# Side-chain replacements in a minibinder against a MaoC family dehydratase

The starting design was a 74-residue minibinder, built from helices and strands, with no well-defined position on its target, a bacterial MaoC family dehydratase. All structures and binding outcomes described here were computed, not measured.

Target sequence: MKHTLQVGDKATLRKAFTASEVELFAQISGDDNPLHMNQEFAEKTPFGQPIVHGLLVASLFSGLLGGKFPGHGTIYLGQNISFKAPVFLNETVEASVEIIKIREDKPIITLRTLCVKDDGTIAIEGEAVVKVT

Starting binder sequence: DDDPNVVVVTVRLDNGEEMPVRIRLENDAQAREALGNFGARMLRHGVPWEEAALLAAEVRARLAEALRERRRRQ

Each trial modified the baseline, meaning the best design up to that point, and was compared with it. Replacements always refer to the binder.

## 1. A52L

A52L was predicted to be unfavorable for binding. It put a larger hydrophobic side chain on the second helix, but neither version settled reliably on the target, so no contact explained the decline. The starting design remained the baseline.

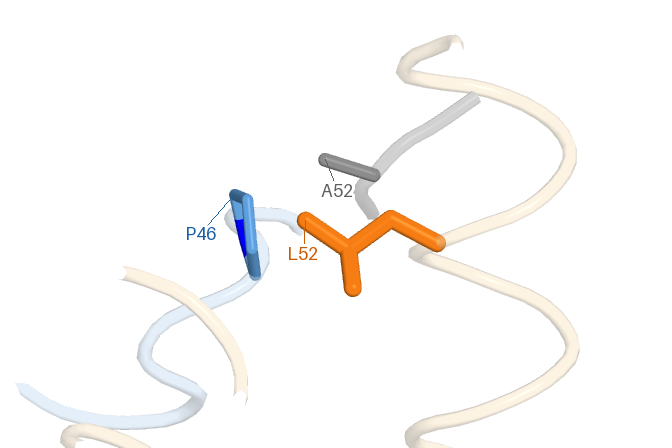
A52L near target Pro46, with the old side chain gray, the new one orange and the target blue. Dashes in these pictures mark polar contacts in a single prediction; some don't hold up in repeat predictions, and the text doesn't count them.

## 2. N37E/A52Y

In the N37E/A52Y variant, the binder's predicted hold on the target was weaker. The first helix gained a negative charge and the second an aromatic ring. Placement stayed uncertain, neither replacement could be blamed alone, and both were dropped.

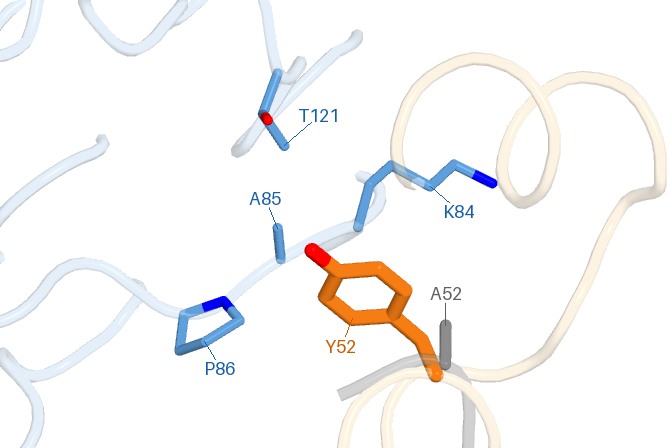
A52Y with target Lys84, Ala85, Pro86 and Thr121, the old binder overlaid on the new pose.

## 3. E17R/A31S/G39A/W49P

E17R/A31S/G39A/W49P was flagged by the prediction as probably looser than the baseline. It reversed a charge on the second strand, altered two small residues in the first helix and put proline in the second. No dependable interface emerged to explain the result, and the set was discarded.

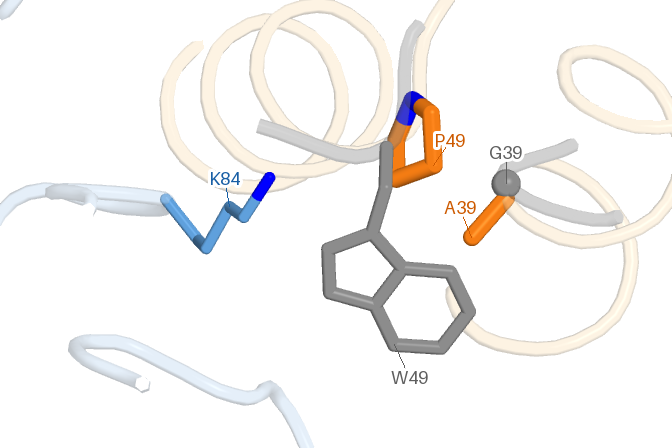
W49P and G39A with target Lys84, the old binder overlaid on the new pose.

## 4. L35M/N37R/A40I/L43F

If tested, L35M/N37R/A40I/L43F was expected to come out behind the baseline. These replacements reshaped the first helix's hydrophobic surface and added a positive charge. The binder still lacked a clear position, and none was kept.

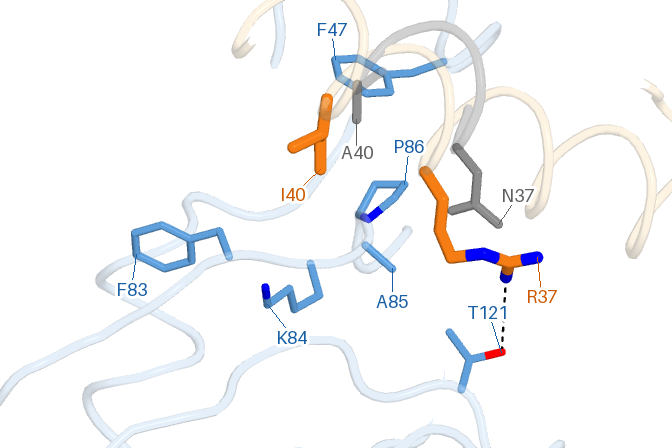
N37R and A40I with target residues including Phe47, Phe83 and Pro86, the old binder overlaid on the new pose.

## 5. G36Y

G36Y was computed to be unfavorable for binding. It introduced a large ring where the first helix had no side chain. Without a trustworthy pose the cause stayed unclear, and glycine was retained.

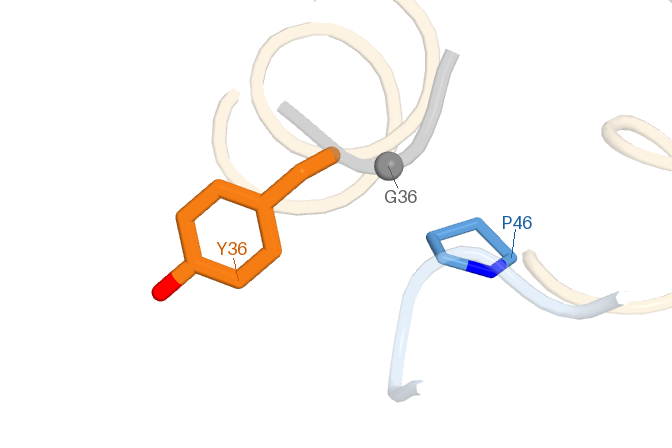
G36Y with target Pro46, the old binder overlaid on the new pose.

## 6. D28G/E33S/G36R/R44P

In the D28G/E33S/G36R/R44P variant, the modelled hold on the target was weaker. Glycine and proline tend to destabilize helices, so the first helix may have suffered, though there were no reliable contacts to consult. The baseline stood.

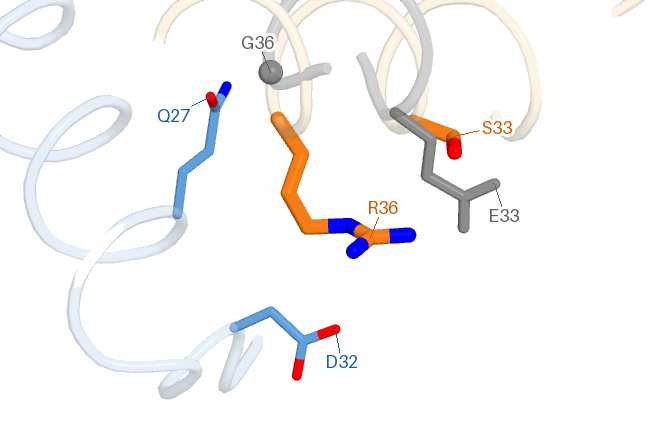
G36R and E33S with target Gln27 and Asp32, the old binder overlaid on the new pose.

## 7. R32K/R60E

The prediction flagged R32K/R60E as probably looser than the baseline. The pair preserved a positive charge on the first helix and reversed one on the second. Docking remained unresolved, leaving the loss unexplained, and both arginines stayed.

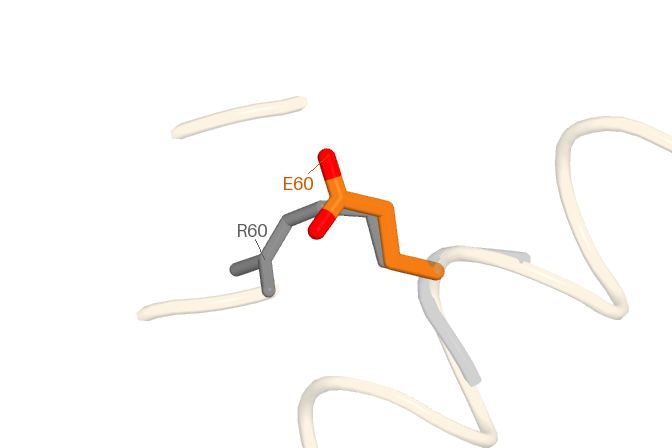
R60E, the old binder overlaid on the new pose, with no target residue near enough to draw.

## 8. E33Y

If tested, E33Y was expected to come out far ahead of the baseline. With glutamate at this first-helix position, the binder had no settled pose. Its new Tyr33 rested against target Phe88 and Glu91 and hydrogen-bonded to the backbone of Leu89, Asn90 and Glu91 in the same loop.

Tyrosine plausibly suited this loop by offering both a ring for packing and a hydroxyl for hydrogen bonding. Removing a negative charge near target Glu91 may also have helped. E33Y was carried forward.

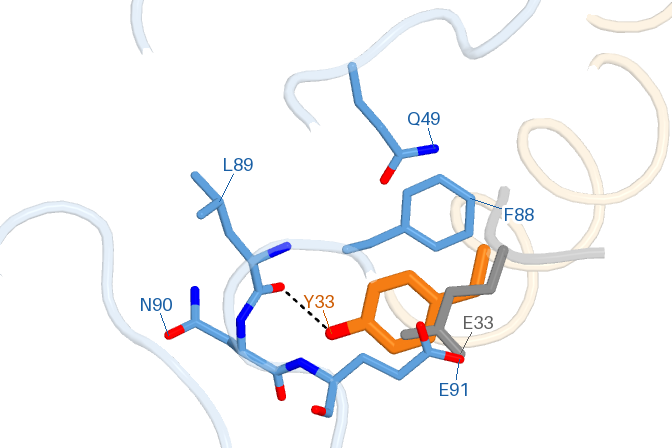
E33Y with target Gln49, Phe88, Leu89, Asn90 and Glu91.

## 9. N37A

N37A was predicted to be unfavorable for binding. Binder Asn37, one helical turn from Tyr33, had hydrogen-bonded to target Lys117, whereas alanine only grazed target Phe88. A methyl group cannot accept a hydrogen bond, which probably accounted for the loss. Asparagine stayed.

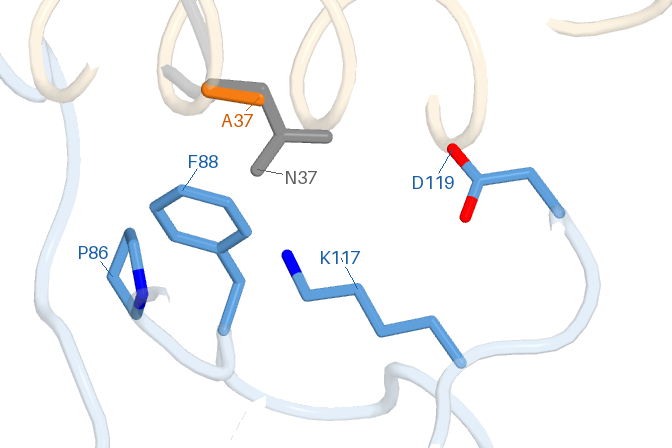
N37A with target Pro86, Phe88, Lys117 and Asp119.

## 10. A52I

In the A52I variant, the binder's predicted hold was far weaker. Ala52, on its second helix, had nestled against target Pro46, and with isoleucine the defined pose disappeared. The branched side chain was probably too bulky for so close an approach, and alanine was retained.

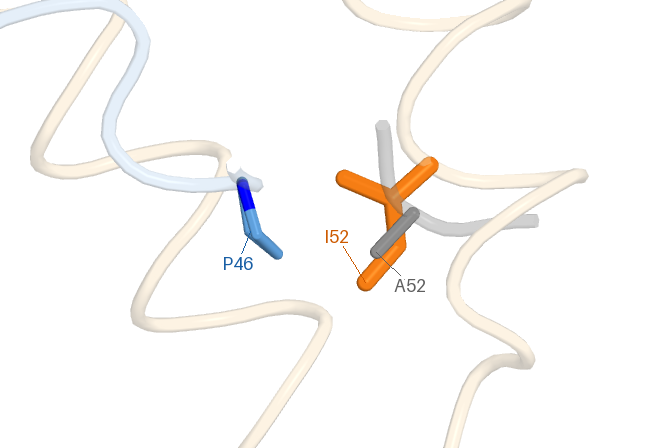
A52I with target Pro46.

## 11. V7L/L54R

V7L/L54R was flagged by the prediction as probably tighter than the baseline. Neither position 7, on the first strand, nor position 54, on the second helix, touched the target consistently before or after. The contacts therefore did not explain the gain, although an effect on the binder's own fold was possible. Both replacements joined the baseline.

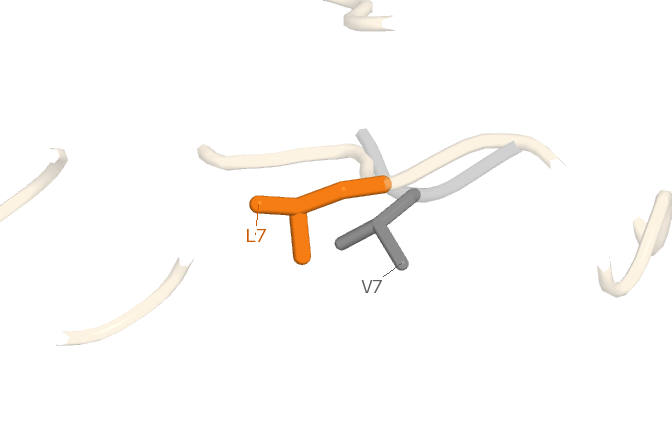
V7L, with no target residue near enough to draw.

## 12. A53K

If tested, A53K was expected to fall behind the baseline. Alanine at this second-helix position had lain against target Thr45 and Pro46. Lysine kept the Pro46 contact but met target Lys44 instead of Thr45. Bringing two positive side chains together may have been costly, as may losing the compact fit. The replacement was dropped.

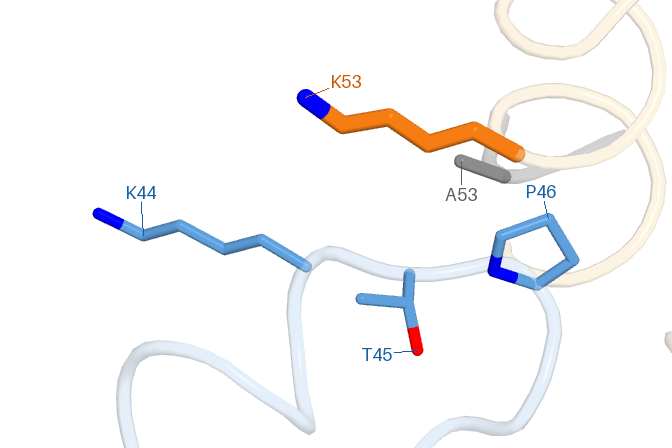
A53K with target Lys44, Thr45 and Pro46.

## 13. G36Y/R44L

G36Y/R44L was computed to be strongly unfavorable for binding. On the binder's first helix, Gly36 had brushed target Pro46, Phe47, Pro86 and Phe88, while Arg44 had hydrogen-bonded to the backbone of target Lys84. The variant had no reliable placement. Tyrosine may have crowded a tight spot, and leucine's side chain could not supply the hydrogen bond, but these effects could not be separated. Neither replacement was kept.

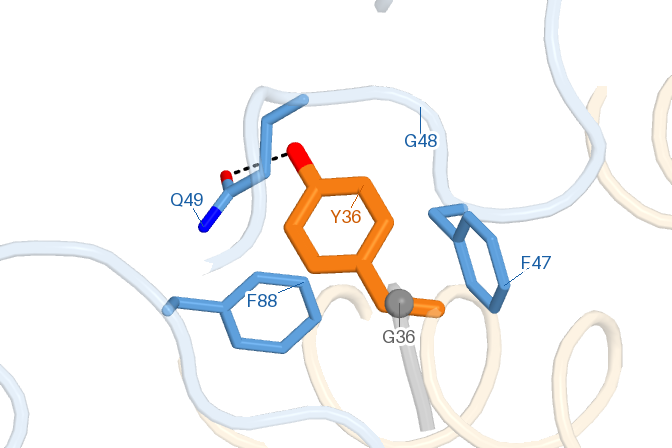
G36Y with target Phe47, Gly48, Gln49 and Phe88.

## 14. A40I

In the A40I variant, the modelled hold on the target was much weaker. Both side chains, projecting from the first helix, packed against target Phe47 and Pro86, so the contact partners alone did not explain the drop. Alanine may already have filled the available space, leaving isoleucine to wedge the surfaces apart. The baseline kept Ala40.

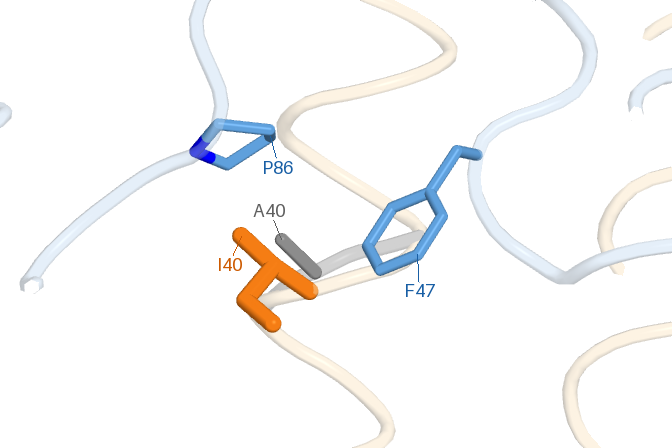
A40I with target Phe47 and Pro86.

## 15. A31S/Y33A/N37A/W49P

The prediction flagged A31S/Y33A/N37A/W49P as probably far looser than the baseline. Binder Ala31 had made no lasting target contact, but Tyr33 had engaged the target's Phe88 loop, Asn37 had bonded to target Lys117, and Trp49, on the second helix, had covered target Thr45, Pro46 and Phe47. Removing three interface side chains at once likely explained why the pose was lost. The set was discarded.

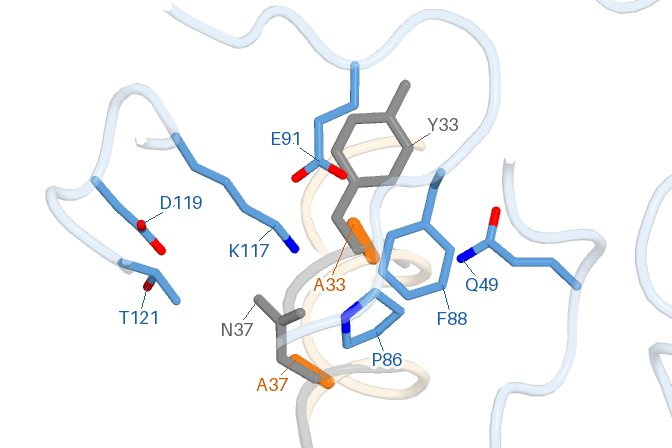
Y33A and N37A with target residues including Phe88, Glu91 and Lys117.

## 16. Y33A/W49P

If tested, Y33A/W49P was expected to come out far behind the baseline. A pose survived, with both positions doing less. Binder Ala33 still met target Phe88 but lacked the Glu91 packing and the backbone hydrogen bonds. Binder Pro49 only skimmed target Pro46, where tryptophan had spread from Thr45 to Phe47. Both losses plausibly contributed, in unknown proportions, and the aromatic residues stayed.

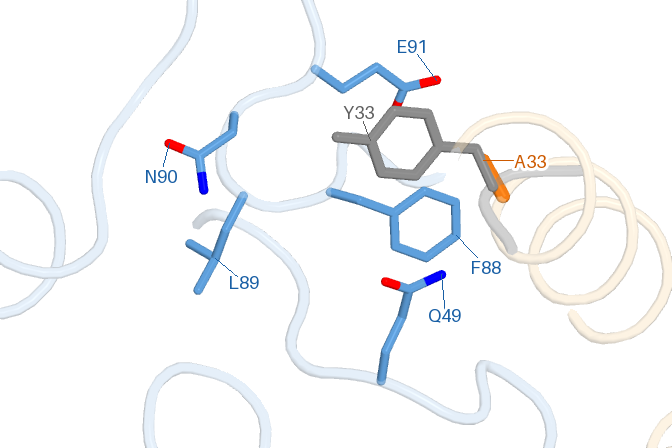
Y33A with target Gln49, Phe88, Leu89, Asn90 and Glu91.

## 17. L7I/P20R/L35V/N37D

L7I/P20R/L35V/N37D was predicted to be favorable for binding. Strand positions 7 and 20 had no persistent target contact in either version. On the binder's first helix, Val35 lightly touched target Pro46, which leucine had not steadily reached.

Binder Asp37 turned the hydrogen bond with target Lys117 into a salt bridge, while also sitting near the like charges of target Glu91 and Asp119. The attraction may have outweighed the repulsion, but no variant isolated N37D. All four replacements were carried forward.

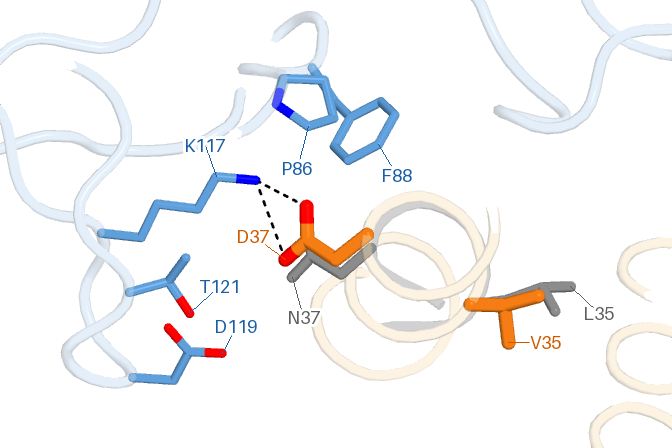
N37D and L35V with target Pro86, Phe88, Lys117, Asp119 and Thr121.

## The resulting design

The best design overall carried V7I/P20R/E33Y/L35V/N37D/L54R relative to the start. It ranked far above the start in predicted binding and had a confidently modelled interface.

Final binder sequence: DDDPNVIVVTVRLDNGEEMRVRIRLENDAQARYAVGDFGARMLRHGVPWEEAARLAAEVRARLAEALRERRRRQ

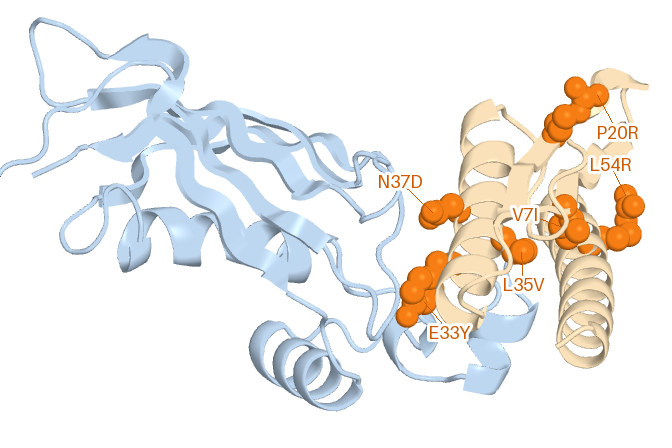
The whole final complex, with the target pale blue, the binder pale orange and side chains that differ from the start as orange spheres.

## What this target wants from a binder

The predictions favored two helices laid across a site made mostly of loops. Binder Tyr33 had the clearest support, combining ring packing on target Phe88 and Glu91 with hydrogen bonds to the backbone of target Leu89 and Asn90. Position 37 suited a polar partner for target Lys117: asparagine ranked above alanine, and the best design used aspartate.

Around target Pro46, Phe47 and Pro86, the favored binder surface was hydrophobic, with Leu43 and Trp49 supplying bulk and Gly36, Ala40, Ala52, Ala53 and Ala56 apparently allowing a close approach. Hydrogen bonds completed the modelled interface, linking the backbone of binder Arg32 to target Gln49, binder Arg44 to the backbone of target Phe83 and Lys84, and binder Arg60 to the backbone of target Glu43. None of these arginines was varied alone.

The predictions disfavored larger side chains at binder positions 36, 40 and 52, lysine at 53, and combinations that stripped the aromatic rings from 33 and 49.